Mutating a minibinder against an Oscillospiraceae phosphoesterase

The starting design is an 87-residue minibinder that lays two helices across a largely beta-stranded face of a phosphoesterase from Oscillospiraceae incertae sedis. All structures and outcomes here come from computation, not experiment.

Target sequence: MDTFRIVVISDTHKDFLSLRKIAERHMQNADLFIHLGDLEEDVKKLKALYPNLPVRQVRGNCDFGSKLKTVDTVEVGGVKIFFCHGHTMMVGSGTGLLEQAAREAGCKIALFGHTHVSCCRYQEGLYVMNPGSPAQPRDGRRSYGIIDITPSGTLPYVVKLDP

Starting binder: MIIRASRNEVEIELDLPGRGVKRFELEVDESKAEALKSGLEALKEEGSKEEVDAMIRAALESGNYKSLIYSLAQRVGVEVREVRRLN

Folding the sequences together gives this model.
């Protein structure tokens, strides 16, 4: 049985240095990076430095003209993950639409960004996580997320960064 | 965190806030036990503190202490065949 690590980052807003530091911290041990949007441009720079980095992306509200999907899913270690930026799900007003869509897609984890406010909670078999922003936090602390999928269960959590 | 390594096993002792001391035995390839010990020791450094604290908080909230141990080993990059709780 294997353990898988997913690093979840959102709302980097041209702070490439912060994105790069998080990526470099985890790239030796992470199986996947998920970037939830705002901005696709930051990920393009990251891939220019590390072309083999496994990254999945979705479009944020500030990614004008992007061809990325607004919603996507991925399965890692038998766990299906729903991810979006959240602007199309009105997450600023609550996560009900996100949760409904994730459950209908058979997912055990739902990821969103957009609000720049981190959270991680578990309700009725579904983890819901916002990694916050490593660049422009609205809850006072820069952050990103990690999902560890292990033989003993799934452990999603938010890592706070010091200013 | 107290860590001991012997051949194909690594033993971890964690003092978890409000939960007391938990002890675990990790079964690993014999060639990897010292590398796992050294990597876990390195995670005690200030640069890793926020990440390790976040793992611990998640484990306390969920009660999933074996997942915490697997997460720590994954962070070090050493594959663990099995985690056993000793207490």
């Amino acid at each position: 049985m294997d353990t898988f690590r997913i690093v979840v980052i959102s709302d980097t807003h041209k702070d490439f240095l912060s994105l790069r530091k998080i990526a470099e911290r985890h790239m030796q041990n992470a199986d996947l990076f998920i970037h939830l949007g705002d901005l696709e441009e930051d990920v393009k720079k990251l891939k220019a430095l590390y072309p083999n980095l496994p990254v999945r992306q979705v479009r944020g509200n500030c990614d004008f003209g992007s061809k990325l999907k607004t919603v996507d899913t991925v399965e890692v270690g038998g766990v299906k993950i729903f991810f979006c930026h959240g602007h199309t799900m009105m997450v600023g007003s609550g996560t009900g639409l996100l949760e409904q869509a994730a459950r209908e897609a058979g997912c055990k984890i739902a990821l969103f960004g957009h609000t720049h406010v981190s959270c991680c909670r578990y309700q009725e078999g579904l983890y819901v996580m916002n990694p916050g922003s490593p660049a422009q936090p609205r809850d006072g602390r820069r952050s990103y997320g990690i999902i560890d999928i292990t033989p003993s269960g799934t452990l999603p959590y938010v890592v706070k960064l010091d200013p | 965190m107290i860590i001991r390594a012997s051949r194909n096993e690594v033993e971890i002792e964690l003092d978890l806030p409000g939960r007391g001391v938990k002890r675990f035995e990790l079964e690993v390839d014999e060639s990897k036990a010292e590398a796992l010990k050294s990597g876990l020791e390195a995670l005690k450094e200030e640069g890793s503190k926020e990440e390790v604290d976040a793992m611990i908080r998640a484990a306390l909230e969920s009660g999933n202490y074996k997942s915490l141990i697997y997460s720590l080993a994954q962070r070090v990059g050493v594959e663990v065949r099995e985690v056993r709780r000793l207490n």

On binder helix 2, Glu51 forms salt bridges with target Arg5 and Arg25, and Glu50 with target Arg141, while Ala54, Met55 and Ala58 gather around target Tyr157. Helix 3 runs from the target's Thr150–Gly153 turn, past Asp148, to its N-terminal strand. Each candidate mutates the parent sequence, meaning the best binder so far.

1. Glu50Tyr, Ser71Asp and Glu79Gln. Predicted binding strength is lower than for the parent sequence. The binder docks differently: Tyr50 gives up the salt bridge to target Arg141 and lies against target Tyr122, Tyr127, Leu155 and Pro156. Ser71 had hydrogen-bonded to target Asp148, whereas Asp71 pairs with Arg141, perhaps because two neighbouring carboxylates would repel. Gln79 makes no lasting contact. The starting design stays.

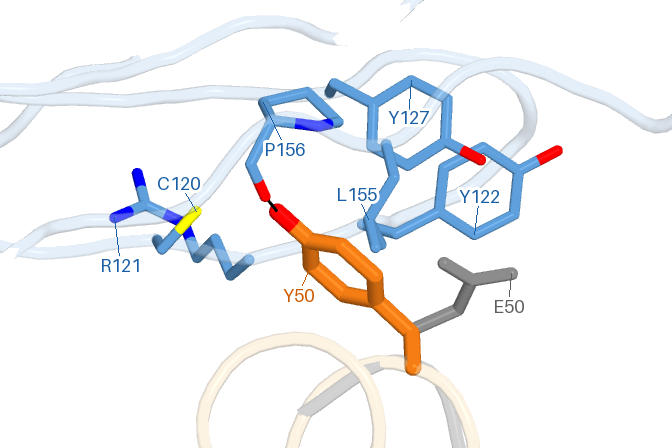
Glu50Tyr near target Tyr122, Tyr127, Leu155 and Pro156, with the old binder overlaid on the new pose; old side chains are gray, new ones orange and target residues blue. The close-ups each come from a single predicted structure, whose polar contacts are dashed; the text goes by what most predictions agree on, which may be fewer bonds.

2. Glu50Trp, Glu51Phe, Ala54Leu and Arg75His. The modelled interface is much worse than the parent's. No reliable docking emerges, so we can only reason from the old contacts. Both glutamates paired with target arginines, and aromatic rings cannot replace that charge. Leu54 also adds bulk where a methyl group meets target Tyr157 and Val159.

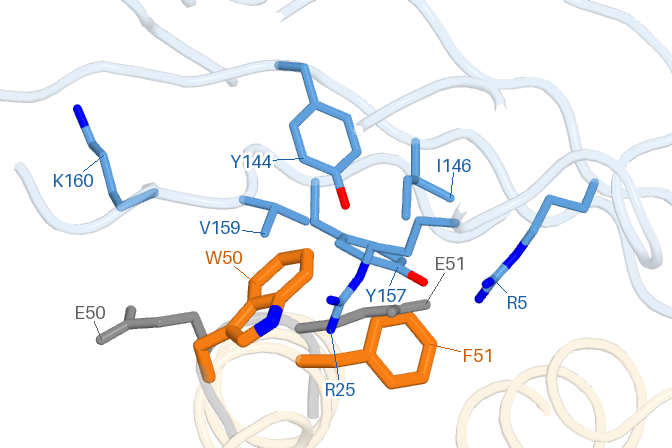
Glu51Phe and Glu50Trp, overlaid on the parent pose, near target Arg5, Arg25, Tyr157 and Val159.

3. Glu51Lys, Ala54Glu and Gln74Tyr. This set is predicted to reduce affinity sharply. The binder finds no convincing placement. Lys51 would bring positive charge to target Arg5 and Arg25, and Glu54 would put a carboxylate on a hydrophobic surface. Tyr74 lacks the amide of Gln74, which hydrogen-bonded to the backbone of target Asn29.

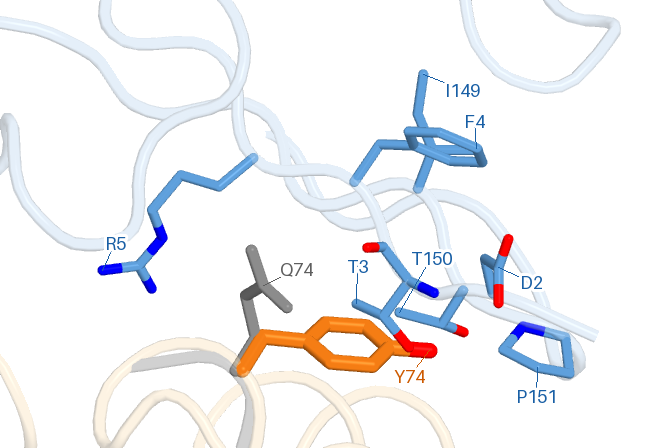
Gln74Tyr, overlaid on the parent pose, near target Thr3, Phe4 and Arg5.

4. Gly47Asn, Met55Leu, Asn64Val and Gln74Asn. Relative to the parent sequence, computed binding deteriorates badly. The model cannot settle on a pose. Valine cannot supply the side-chain hydrogen bond from Asn64 to the backbone of target Ser152, and Asn74 may fall short of target Asn29. The other mutations disturb residues touching target Arg25 and Tyr157, so the blame cannot be assigned.

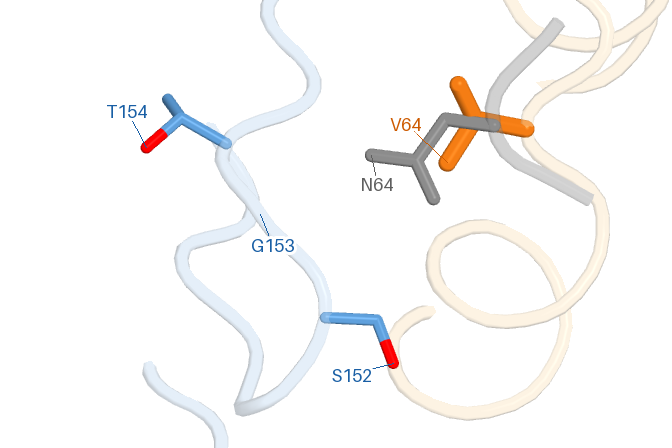
Asn64Val, overlaid on the parent pose, near target Ser152, Gly153 and Thr154.

5. Ser48Glu, Ala58Gly, Ser62Tyr and Ser67Ala. In the prediction, this candidate performs better than its parent. Ser62 only grazed target Leu155, but Tyr62 spreads over target Tyr122, Tyr127, Leu155 and Pro156, a surface well suited to an aromatic ring. Glu48 adds a salt bridge to target Arg25. Meanwhile, Gly58 surrenders most of the alanine's packing, and Ala67 loses the hydrogen bonds to the target's Thr150–Gly153 turn. The new contacts presumably outweigh those losses. All four mutations pass into the new parent sequence.

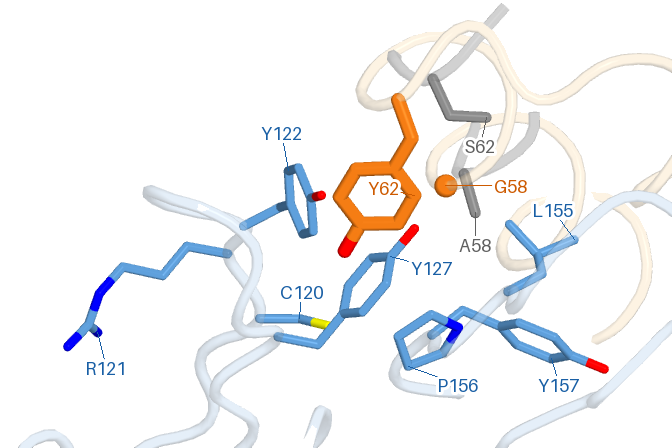
Ser62Tyr and Ala58Gly near target Tyr122, Tyr127, Leu155, Pro156 and Tyr157.

6. Glu51Phe, Leu68Pro and Ser71Leu. Binding is expected to be far weaker than for the parent. No trustworthy complex appears. Phe51 again removes the salt bridges to target Arg5 and Arg25, and Leu71 cannot hydrogen-bond to target Asp148. Leu68 hardly reached the target, but a proline there could distort helix 3.

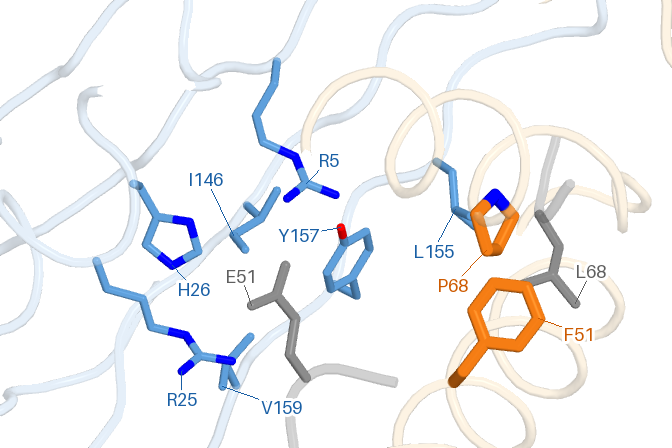
Glu51Phe and Leu68Pro, overlaid on the parent pose, near target Arg5, Arg25 and Leu155.

7. Glu51Gln, Glu61Val and Lys66His. The computed interface falls well below the parent's. The docking is again unresolved. Glu61 was peripheral, and Lys66 rested on target Ser152. Glutamine keeps the shape of Glu51 without its charge, which suggests that the target arginines need a carboxylate, although the other two mutations may contribute.

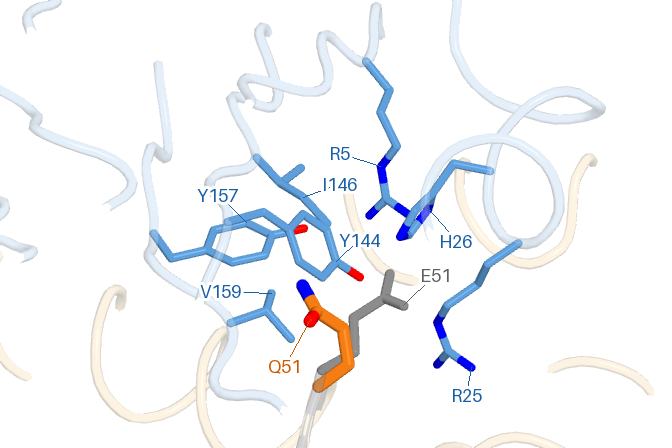
Glu51Gln, overlaid on the parent pose, near target Arg5, Arg25 and Val159.

8. Glu50Leu, Glu61Pro, Tyr70Phe and Glu79Ala. The prediction classes these as strongly affinity-reducing. There is no dependable pose, and the old contacts explain little: Glu50 and Glu79 sat near like charges, target Asp162 and Asp2, and Phe70 keeps the ring that covered target Pro151. Proline at 61, in helix 2, is a plausible structural culprit.

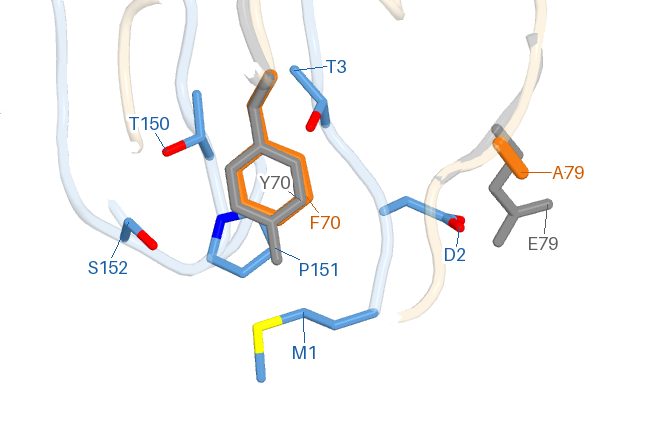
Tyr70Phe and Glu79Ala, overlaid on the parent pose, near target Asp2, Thr150, Pro151 and Ser152.

9. Ala67Leu, Gln74Leu, Arg75Leu and Glu79Val. Compared with the parent, predicted binding drops steeply. The placement is too uncertain to read. Replacing Arg75 and Glu79 removes like-charge neighbours of target Arg5 and Asp2, but Leu74 sacrifices side-chain hydrogen bonding to target Asn29, and Leu67 may crowd the target's turn. This polar edge probably has little use for a row of hydrophobic residues.

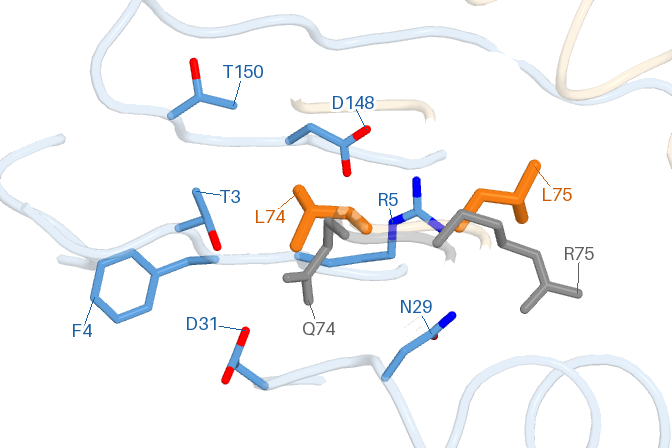
Gln74Leu and Arg75Leu near target Thr3, Arg5, Asn29 and Asp31.

10. Gly47Asn, Ala54Gly, Ser71Arg and Glu79Leu. This candidate does far worse than the parent in the model. Arg71 turns the hydrogen bond with target Asp148 into a salt bridge, but brings its charge close to target Arg5. Gly54 loses the packing on target Tyr157 and Val159, and neither Asn47 nor Leu79 holds a contact. Binder Glu48 and Glu51 both release target Arg25, which Glu50 picks up, so helix 2 seems to have slipped.

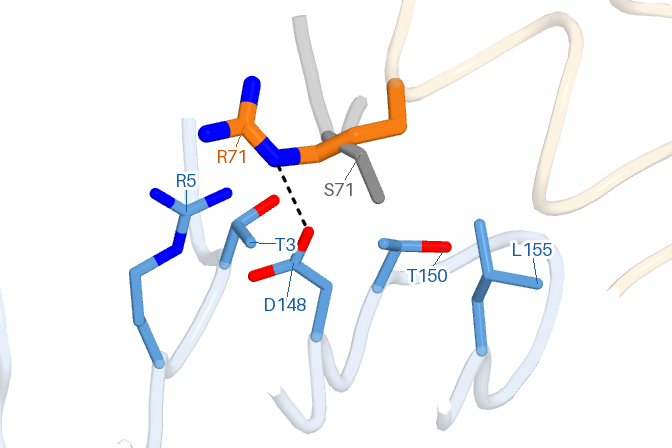
Ser71Arg near target Arg5, Asp148 and Thr150.

11. Glu48Asp, Glu51Met, Ala67Phe and Tyr70His. Predicted binding strength is much lower than the parent's. No clear binding mode survives. Met51 could still pack but cannot pair with the target arginines, and Asp48 shortens the other acid reaching target Arg25. Phe67 is probably too large beside target Gly153, while His70 offers a smaller ring to target Pro151.

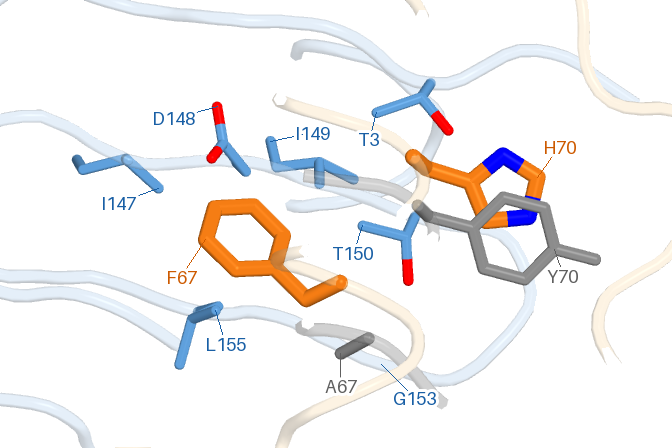
Ala67Phe and Tyr70His, overlaid on the parent pose, near target Asp148, Thr150, Gly153 and Leu155.

12. Glu51Arg, Leu68Phe, Arg75Val and Glu79Lys. The interface is predicted to be considerably worse than the parent's. The model gives no credible arrangement. Val75 and Lys79 should ease repulsion from target Arg5 and Asp2, respectively, but Arg51 would replace two salt bridges with a cluster of positive charges. Phe68 enlarges a residue that only brushed target Leu155.

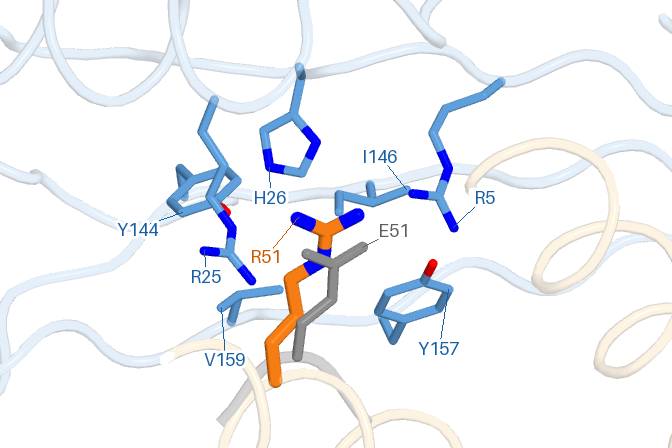
Glu51Arg, overlaid on the parent pose, near target Arg5, Arg25 and His26.

13. Glu50Asp, Gly58Ala, Tyr62Asp and Tyr70Phe. These come out as strongly affinity-reducing in the calculation. Asp62 hydrogen-bonds to target Tyr127 but abandons the broad packing of the tyrosine, the likeliest cause. Ala58 regains its contact with target Leu155, Phe70 covers the same three target residues as Tyr70, and Asp50 just skims target Lys160. One hydrogen bond seems a poor exchange for the ring at 62.

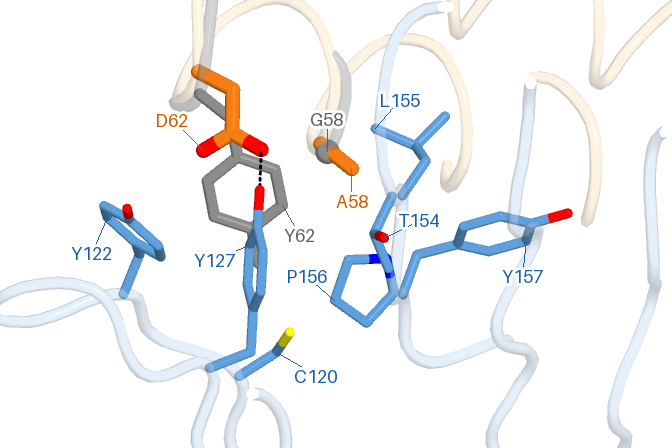
Tyr62Asp and Gly58Ala near target Tyr122, Tyr127, Leu155 and Pro156.

14. Arg19Glu, Glu48Ser and Gln74Lys. Relative to the parent sequence, predicted binding improves. Lys74 retains a hydrogen bond to the backbone of target Asn29, adds one to that of Thr3, lies along Thr3, Phe4 and Arg5, and forms a salt bridge with target Asp31. Backbone carbonyls and a carboxylate make a natural site for an ammonium group, so this probably drives the gain. Ser48 gives up its bridge to target Arg25, and position 19 stays off the interface. Binder Ala67 now packs against target Leu155 as Tyr62 leaves it. All three mutations are carried forward.

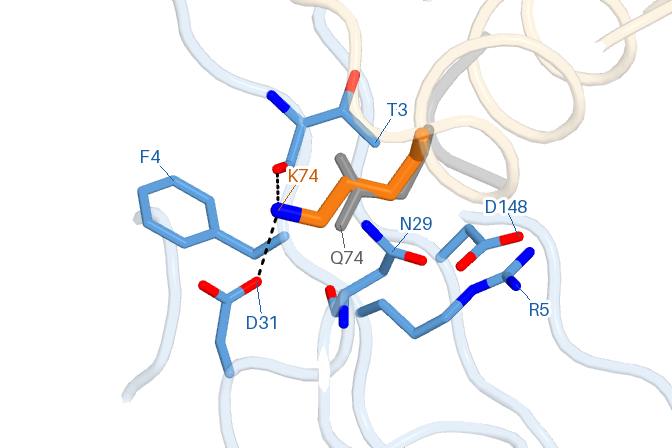
Gln74Lys near target Thr3, Phe4, Arg5, Asn29 and Asp31.

15. Ser48Thr, Ala54Glu, Lys66Glu and Lys74Arg. The modelled candidate performs far worse than its parent. Arg74 keeps the lysine's polar contacts, losing only target Phe4, and positions 48 and 66 were marginal already. Glu54, however, fails to reproduce the alanine's fit against target Tyr157 and Val159. It may displace helix 2, since binder Glu51 loses target Arg5, and the hydrogen bonds from binder Gly47 and Asn64 disappear.

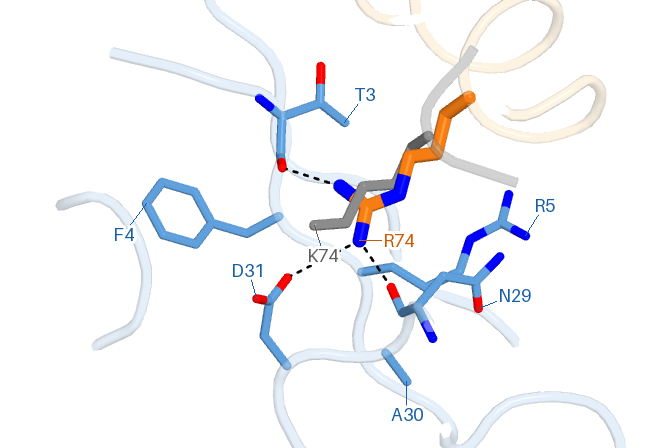
Lys74Arg near target Thr3, Phe4, Arg5, Asn29 and Asp31.

16. Glu51Tyr, Ala67Met and Lys74Gln. Binding is predicted to be much weaker than for the parent. No pose can be assigned with confidence. Tyr51 and Gln74 remove the charges that paired with target Arg5, Arg25 and Asp31, and Met67 may overfill the space beside target Leu155.

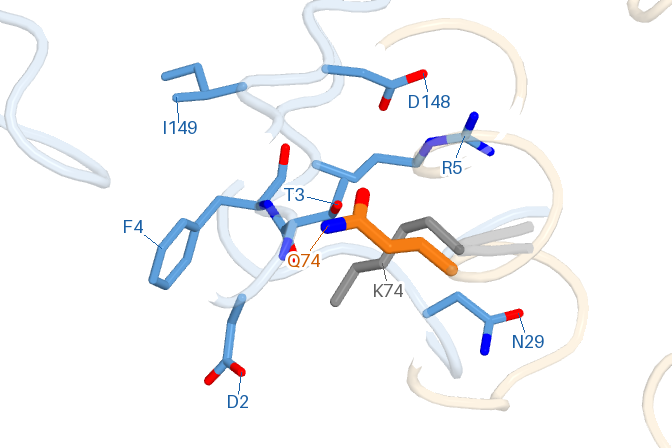
Lys74Gln, overlaid on the parent pose, near target Thr3, Phe4, Arg5 and Asn29.

Candidate 14 is the best overall, with a confidently modelled interface and predicted binding far better than the start. It carries Arg19Glu, Ala58Gly, Ser62Tyr, Ser67Ala and Gln74Lys, with position 48 back to serine.

Final binder: MIIRASRNEVEIELDLPGEGVKRFELEVDESKAEALKSGLEALKEEGSKEEVDAMIRGALEYGNYKALIYSLAKRVGVEVREVRRLN

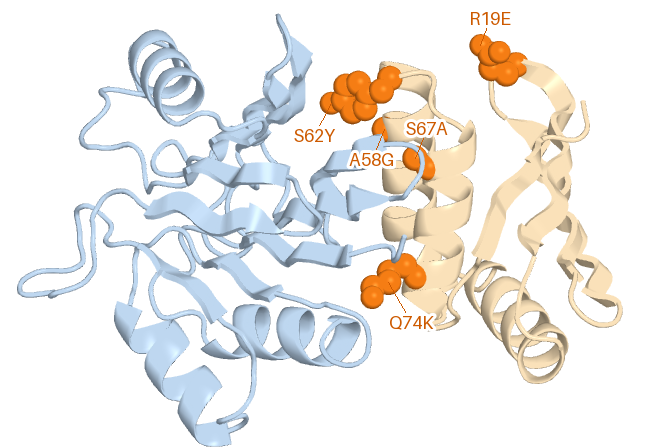
The final complex, with the target pale blue, the binder pale orange and side chains that differ from the start as orange spheres.

Although no mutation was tested alone, the predictions favor a consistent pattern. Glutamate at binder position 51 engages target Arg5 and Arg25, and every candidate replacing it lost a reliable pose. Tyrosine at 62 covers target Tyr122, Tyr127 and Pro156, while lysine at 74 meets target Asp31 and the nearby backbone.

Between these anchors, the models favor small residues: alanine at 54 against target Tyr157 and Val159, alanine or serine at 67, and serine at 71 for target Asp148. Binder Met55 on target Tyr157, Asn64 at target Ser152 and an aromatic ring at 70 over target Pro151 complete the fit. The predictions argue against neutralizing or reversing the charge at 51, putting acids on the hydrophobic patches facing 54 and 62, adding bulk at 54, 67 or 71, and introducing proline into either interface helix.